# Binding an exposed strand and its neighbouring helix on YhbS

An exposed strand offers backbone hydrogen bonds, but water offers the same bonds, so a binder must also fit the side chains nearby. On the predicted N-acetyltransferase YhbS from Halolactibacillus, such a strand lies beside a helix that mixes greasy methionines with charged residues. The problem is to cover the first kind without stranding the second.

Target sequence: MLTDCFRVTTHTLTPDIYIELRNKVAFKPYAYEDVVIALRHTLFSIVIFDGDKPVAIGRVVGDGRIVFFIKDVVIDPDYQRQSLGKMIMNEIDGYIDMVGCDGAYIALMATPGTEGFYEHLGFIQRPNDGLGAGMVKFLHK

Starting 78-residue minibinder: DEKLRQAAAAVRAALKEQSPDTPYMLVASVLEDENGEPLFVFNALDEDGEISYWVVDSEMNVRAASYEEVQRIVIALQ

Predicted starting complex, target first:
Amino acid sequence: MLTDCFRVTTHTLTPDIYIELRNKVAFKPYAYEDVVIALRHTLFSIVIFDGDKPVAIGRVVGDGRIVFFIKDVVIDPDYQRQSLGKMIMNEIDGYIDMVGCDGAYIALMATPGTEGFYEHLGFIQRPNDGLGAGMVKFLHK
Amino acid sequence: DEKLRQAAAAVRAALKEQSPDTPYMLVASVLEDENGEPLFVFNALDEDGEISYWVVDSEMNVRAASYEEVQRIVIALQ
């Protein structure tokens, strides 16, 4: 039975929760050892719980002052129509407001179809007249 | 856990009195005040995507709060 209230916790994202939720949305798996390293270098993380069940996550990487990159905003498919993404972003905004400098650079890669959601939150979609495209490269070993 | 449920019920009662038929989603943070007692911060999200903030102390006193006040609480108690 679903609870009437979700619980948010910060700095509580574990490798097991990270791996479990990403698998539920078929995101690229990473080795457990790589996840441990990645989370050790994470500035801020959120887990939202329904009772004892983790149902949404998000995290922030960067230098803690000037540059922030939002990653791994993942919602359990069974919970996606409950606006948990907005709650994740509200917590992230709270963190960055606390630690970031004036003019801090906050970036993410939106999944297709979510651009309007992020624009409503104040993100600028690129490319545009003044800003070039975002660029991604995947390391192969 | 039982105190979180009591706190949530207190917030729901306050929301129902304010807007009796408005659906909302509650998301709670559990903090610890200066005396080691639980302090609950709730975000209540309505259907229009608007968030209201609510603080409940360990004696179940409920009050509405601003975003800025919640930020100050989190900074002070983190």

Every structure here, and every rise, fall or tie in binding, is a computational estimate rather than a measurement. A script chooses the swaps, and each mutant is built from and compared with the best design so far.

## The paired strand and its surroundings

Give a verdict on M25P, L26R and A28V together: is predicted binding tighter, looser or the same?

Result: Much looser, with no reliable pose. All three sit in the binder's first strand. Met25 rests on target Phe6, Leu84 and Met87, while the backbones of Leu26 and Ala28 pair with the target strand at Phe6 and Val8. Proline lacks an amide hydrogen and may distort this strand, though its share of the loss is unknown.

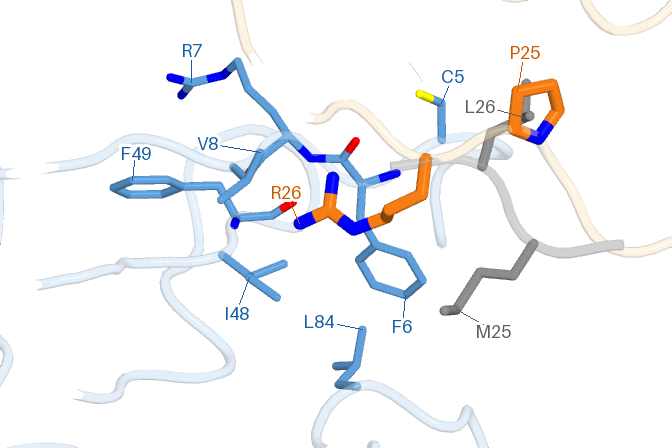
L26R and M25P, laid onto the earlier pose near target Cys5, Phe6 and Leu84, with old side chains gray, new ones orange and target residues blue. Only one of the repeated predictions is pictured each time, with dashes for its possible hydrogen bonds; a bond that most other predictions lack is treated as absent in the text.

True or false: with R12Q, I51W and Q78I, the binder is predicted to bind less well.

Result: True, far less well, and its placement becomes uncertain. Binder Arg12, in the first helix, had hydrogen-bonded to the backbone of target Asp4. Binder Ile51, in the third strand, had fitted against target Lys86, Met87 and Asn90, where tryptophan may be too bulky.

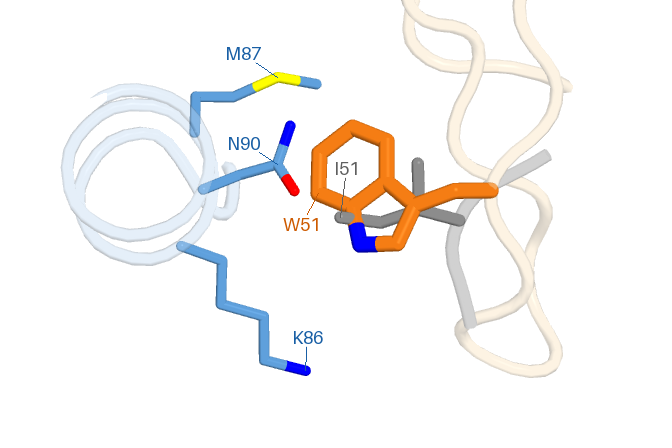
I51W beside target Lys86, Met87 and Asn90.

How do N43L, Y67I and Q71E change predicted affinity?

Result: They probably lower it sharply, and no dependable complex emerges. Binder Asn43 had lain against target Met87. In the binder's second helix, Tyr67 had hydrogen-bonded to target Asp97, and Gln71 to the backbone of target Gly94. Isoleucine cannot make such a bond, and glutamate may be repelled by Asp97.

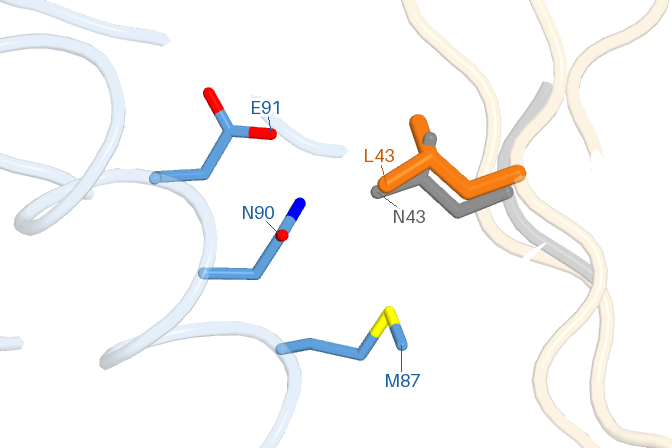
N43L beside target Met87, Asn90 and Glu91.

Label the F42Y, Q78A mutant as a predicted gain, loss or neutral change.

Result: A large loss, without a trustworthy pose. Binder Phe42, in the second strand, only grazes target Cys5, and the binder's terminal Gln78 only grazes target Thr10 and Met98. Such light contacts do not explain the outcome.

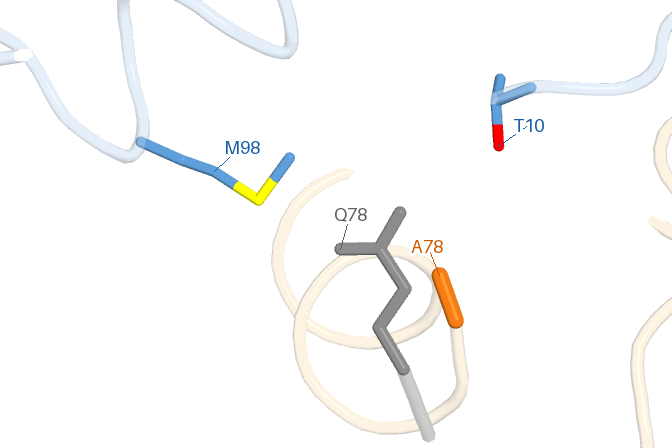
Q78A, laid onto the earlier pose near target Thr10 and Met98.

## The sheet face and the flanking helices

Do M25L, F42E and I75L make modelled binding tighter, looser or the same?

Result: Much looser, and the model cannot settle on a pose. Leucine keeps binder positions 25 and 75 greasy but reshapes them where they had met target Phe6 and Met98, respectively. Glutamate puts a charge in place of an aromatic ring at 42, which might unsettle the binder's own packing.

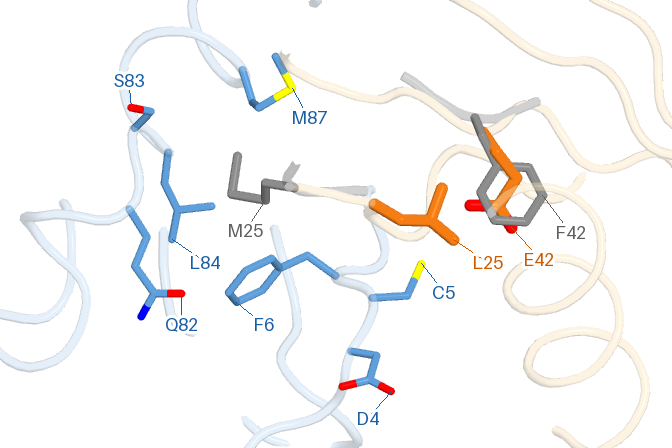
M25L and F42E, laid onto the earlier pose near target Cys5, Phe6 and Met87.

True or false: L4V with L26F weakens predicted binding.

Result: True, greatly, and the docking is unreliable. Binder Leu4, in the first helix, had brushed target Arg7, and binder Leu26 had leaned on target Cys5. A larger ring at 26 could disturb the neighbouring strand pairing, but the swaps are not tested separately.

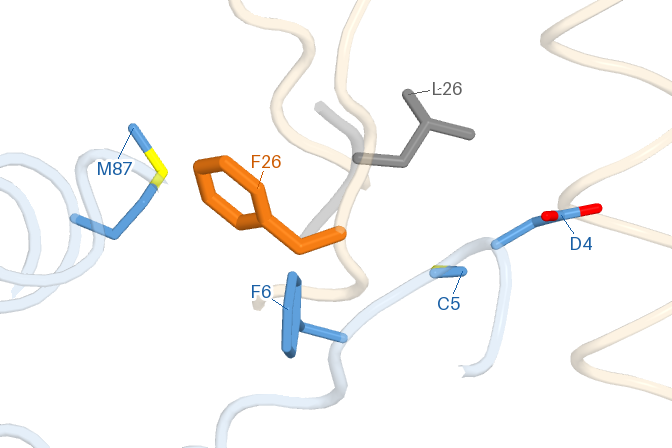
L26F, laid onto the earlier pose near target Asp4, Cys5 and Phe6.

What do L4M, Y67M and Q71V do to computed affinity?

Result: They probably lower it steeply, leaving no credible pose. Besides altering the light touch on target Arg7, they remove the binder side chains that hydrogen-bond to target Asp97 and Gly94. This end of the target helix may need polar partners.

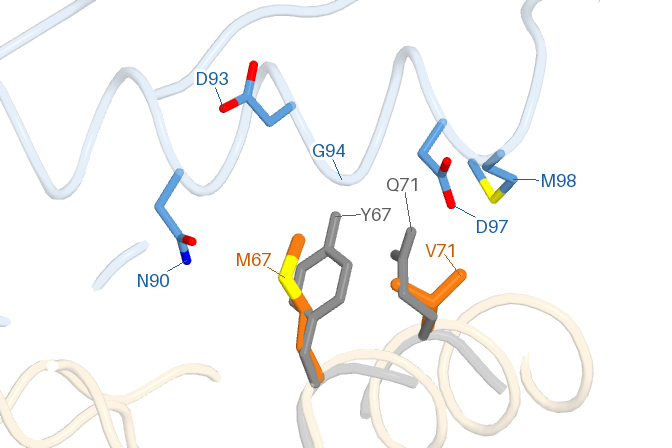
Y67M and Q71V near target Asp93, Gly94 and Asp97.

Is V27L with L45F a predicted gain, loss or neutral change?

Result: A large loss, with the binder's position unresolved. Binder Val27 had nestled among target Phe6, Val8 and Met87, and binder Leu45, in the second strand, against target Lys86 and Met87. Both side chains grow, so crowding around Met87 is plausible.

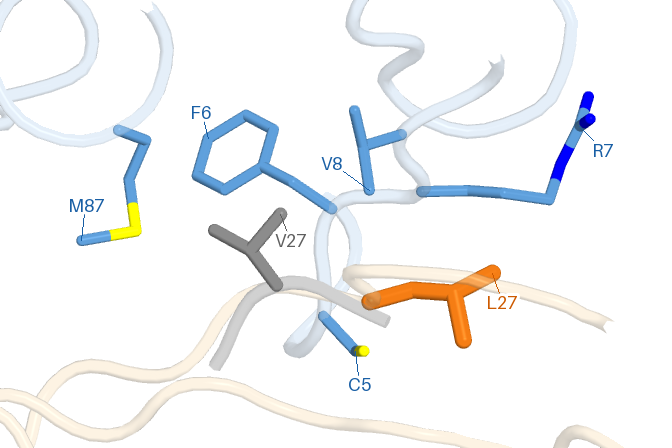
V27L, laid onto the earlier pose near target Phe6, Val8 and Met87.

Give a verdict on S29R with F42L: tighter, looser or the same in the prediction?

Result: Tighter, and this mutant becomes the best design so far. Ser29, in the binder's first strand, only skimmed target Val8 and Glu91, whereas arginine reaches Glu91 and forms a salt bridge. Binder Leu42 grazes target Cys5 as phenylalanine did. The charge pair is the likelier cause, although neither swap is isolated.

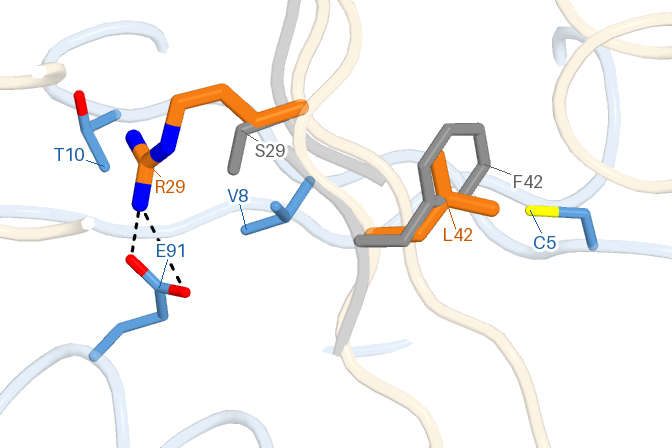
S29R and F42L with target Cys5, Val8, Thr10 and Glu91.

True or false: M25H, V30Y and Y53L leave the binder with weaker predicted binding.

Result: True, much weaker, and no pose is convincing. Histidine brings a polar ring to the binder position facing target Phe6 and Leu84. Leucine cannot keep the hydrogen bond from binder Tyr53 to target Asn90. Binder Val30 had no lasting target contact.

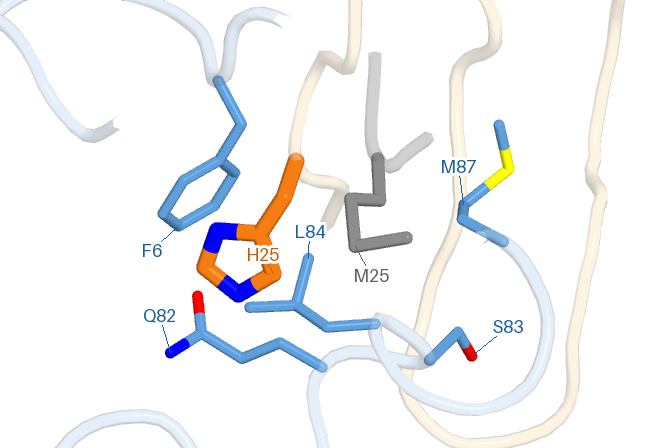
M25H near target Phe6, Leu84 and Met87.

How do R12L, L45I and Y53W affect expected affinity?

Result: They probably lower it a great deal, and the pose is in doubt. In the best design so far, binder Arg12 forms a salt bridge with target Asp4, which leucine cannot do. The other swaps change the shapes presented to target Met87 and Asn90.

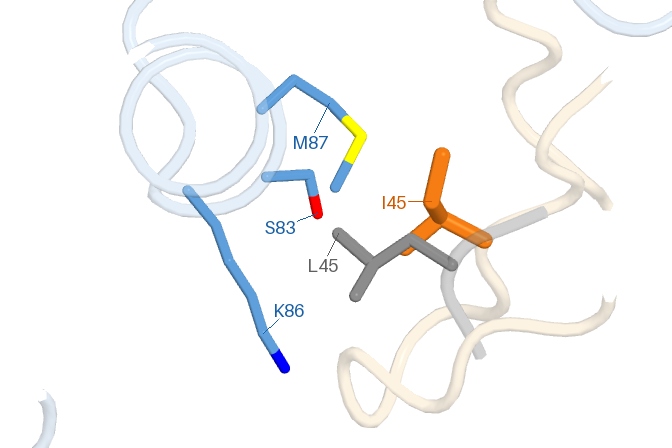
L45I beside target Ser83, Lys86 and Met87.

Label L4R with R12Y as a computed gain, loss or neutral change.

Result: A large loss. Binder Arg4 lies against target Arg7, bringing like charges together. Binder Tyr12 gives up the salt bridge and hydrogen bond to target Asp4 and merely brushes target Thr3. Binder Ile51 also slips off target Met87. Both swaps appear to worsen the charge match.

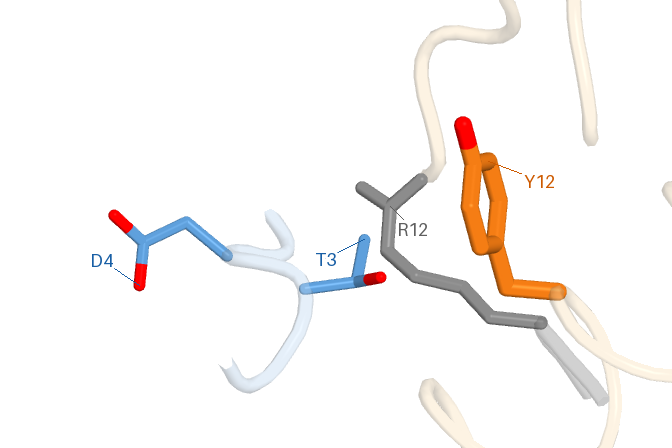
R12Y near target Thr3 and Asp4.

With L26F, A28L and L45E, is predicted binding tighter, looser or the same?

Result: Much looser, and the pose shifts. The backbones at binder positions 26 and 28 still pair with the target strand, and binder Glu45 hydrogen-bonds to target Gln82 and Ser83. However, binder Ala8 leaves target Cys5, and binder Arg12 loses its bond to the backbone of target Asp4. The new hydrogen bonds apparently fail to offset the rearrangement.

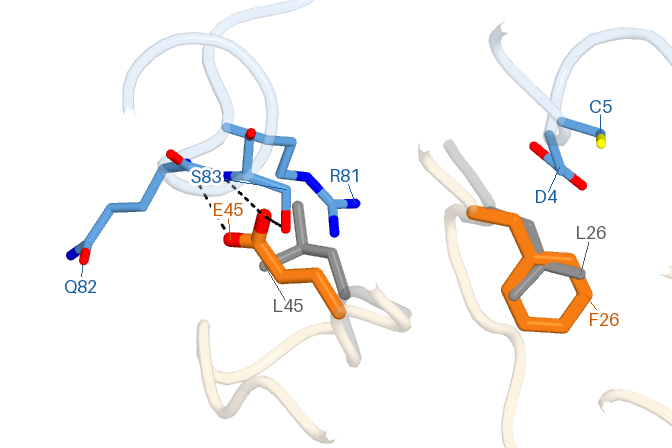
L45E and L26F near target Cys5, Gln82 and Ser83, with the old binder laid onto the new pose.

True or false: A8E, M25K and N43R reduce predicted binding.

Result: True, severely, with no well-defined complex. Binder Ala8 had touched target Cys5, while binder Met25 and Asn43 had both met target Met87. Each swap puts a charge at a packing contact, where shedding water is probably costly.

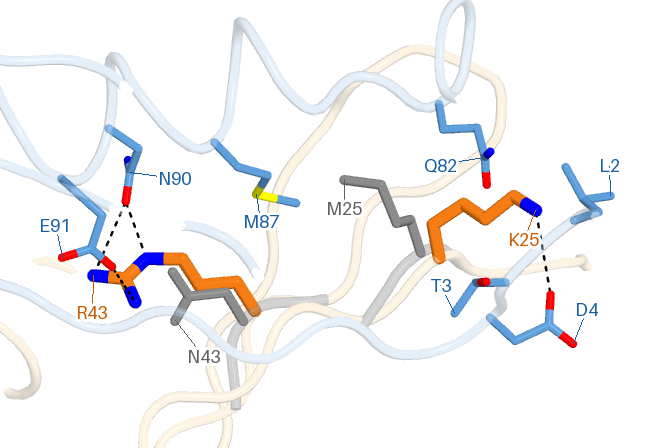
M25K and N43R near target Asp4, Gln82, Met87 and Glu91.

## Along the target helix

How do L45A, Y53H and I75M change modelled affinity?

Result: They probably raise it, and all three are carried forward. Binder Ala45 only skims target Ser83 and Met87, His53 gives up the hydrogen bond to target Asn90, and Met75 stays on target Met98. Elsewhere, binder Arg29 gains a hydrogen bond to target Thr10, and binder Tyr67 bonds to the backbone of target Asp93 and Gly94. Smaller side chains at 45 and 53 may let the binder seat better.

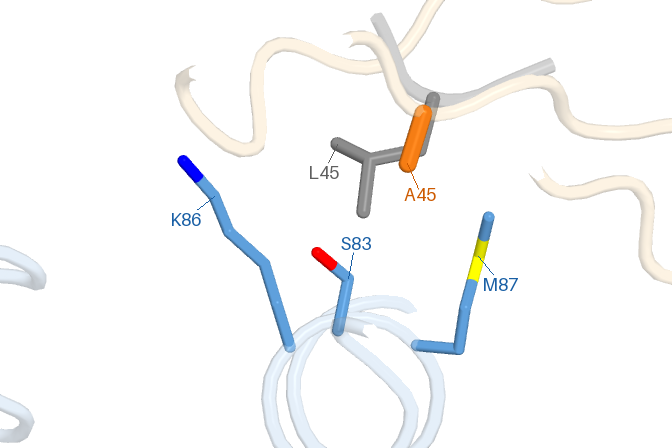
L45A beside target Ser83, Lys86 and Met87.

Is E34P with Q71R a gain, a loss or neutral for predicted binding?

Result: Roughly neutral, so neither swap is kept. Binder position 34 lies in a loop with no steady hold on the target. Binder Arg71 retains glutamine's contact with target Gly94 and adds a salt bridge to target Asp97. That pair may gain little because water competes for exposed charges.

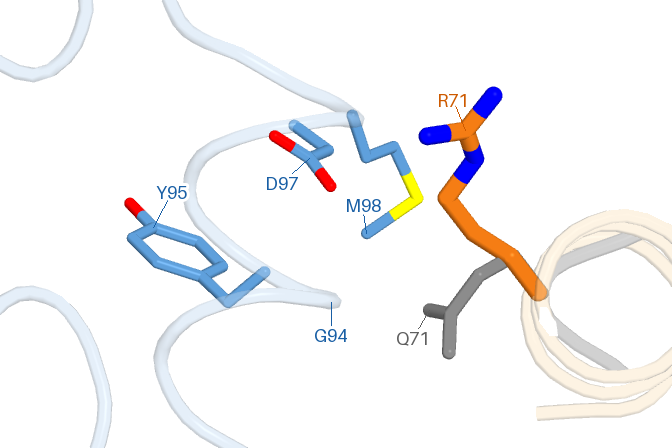
Q71R near target Gly94, Asp97 and Met98.

Give a verdict on P23D, Q71R and M75F: is computed binding tighter, looser or the same?

Result: Tighter, making this the best design so far. Binder Phe75 extends methionine's coverage from target Met98 to Val99, and Arg71 now lies along target Asp97 and Met98. The binder's loop residue 23 stays clear of the target. Since Q71R brought no clear gain in the previous mutant, the ring's wider greasy contact is a plausible but unproven cause.

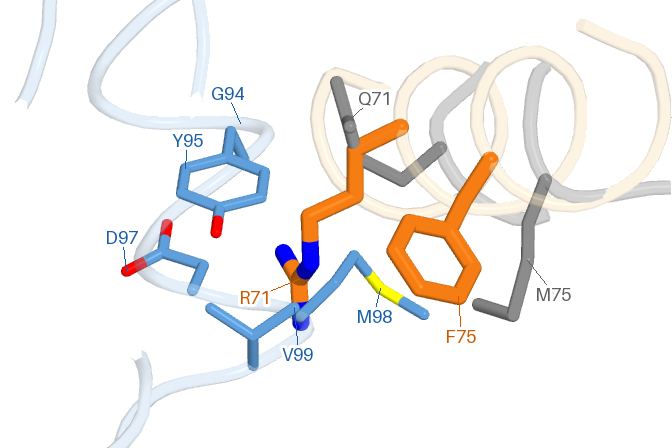
Q71R and M75F near target Asp97, Met98 and Val99.

True or false: with M25V, R29Q and I51L, the binder is no longer expected to bind as well.

Result: False; it is predicted to bind about as well, and the swaps are not kept. Binder Val25 holds target Phe6 but loses Leu84 and Met87, while binder Leu51 preserves isoleucine's contacts. Binder Gln29 drops the salt bridge to target Glu91, but binder Asn43 gains a hydrogen bond to that residue, perhaps compensating.

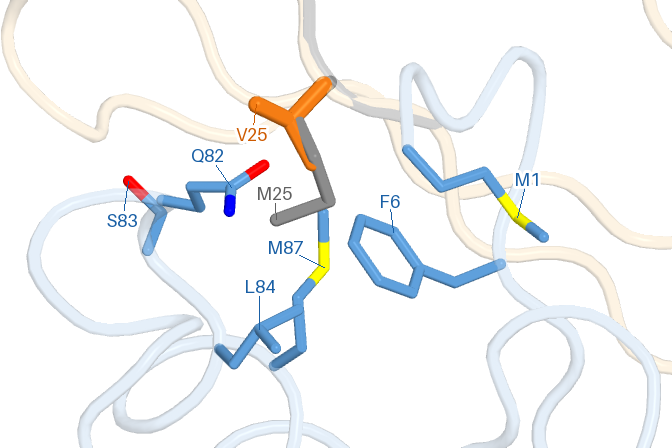
M25V near target Phe6, Gln82, Leu84 and Met87.

What do L4Q, I51T and F75I do to predicted affinity?

Result: They probably lower it sharply. Binder Gln4 settles on target Arg7, but the smaller Thr51 and Ile75 lose steady contact with the target helix. Binder Tyr67 also loses its bonds to the backbone of target Asp93 and Gly94. Weaker packing at 51 and 75 may loosen that whole side.

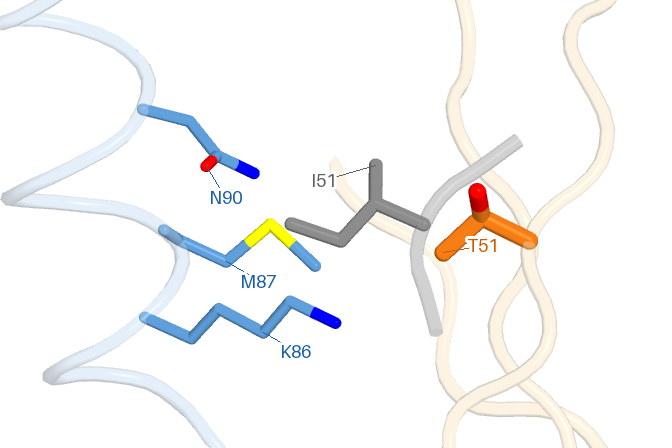
I51T near target Lys86, Met87 and Asn90.

## The complete interface

The best design overall carries P23D, S29R, F42L, L45A, Y53H, Q71R and I75F. It is predicted to bind far better than the starting design, with a confidently modelled interface.

Final sequence: DEKLRQAAAAVRAALKEQSPDTDYMLVARVLEDENGEPLFVLNAADEDGEISHWVVDSEMNVRAASYEEVRRIVFALQ

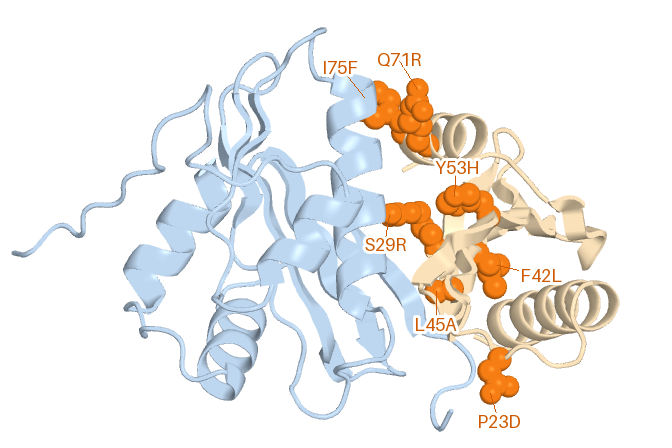
The final complex, with the target pale blue, the binder pale orange and side chains that differ from the start as orange spheres.

The predictions favor a binder strand paired with target Phe6 and Val8 through Leu26 and Ala28. Around target Phe6 and Met87 they favor moderately sized greasy side chains on the binder: Val27, methionine or valine at 25, and isoleucine or leucine at 51. Small Ala45 and His53 fit alongside, and Phe75 covers target Met98 and Val99.

Among polar contacts, they favor binder Arg12 opposite target Asp4, Tyr67 bonded near target Asp97, and a partner for target Glu91, such as binder Arg29 or Asn43. Arginine or glutamine suits binder position 71.

Because the swaps come in groups, the warnings are tentative. The predictions disfavor proline or extra bulk in the paired strand, charges at the greasy contacts, a positive charge facing target Arg7, and side chains at binder positions 51 and 75 too small to reach the target helix.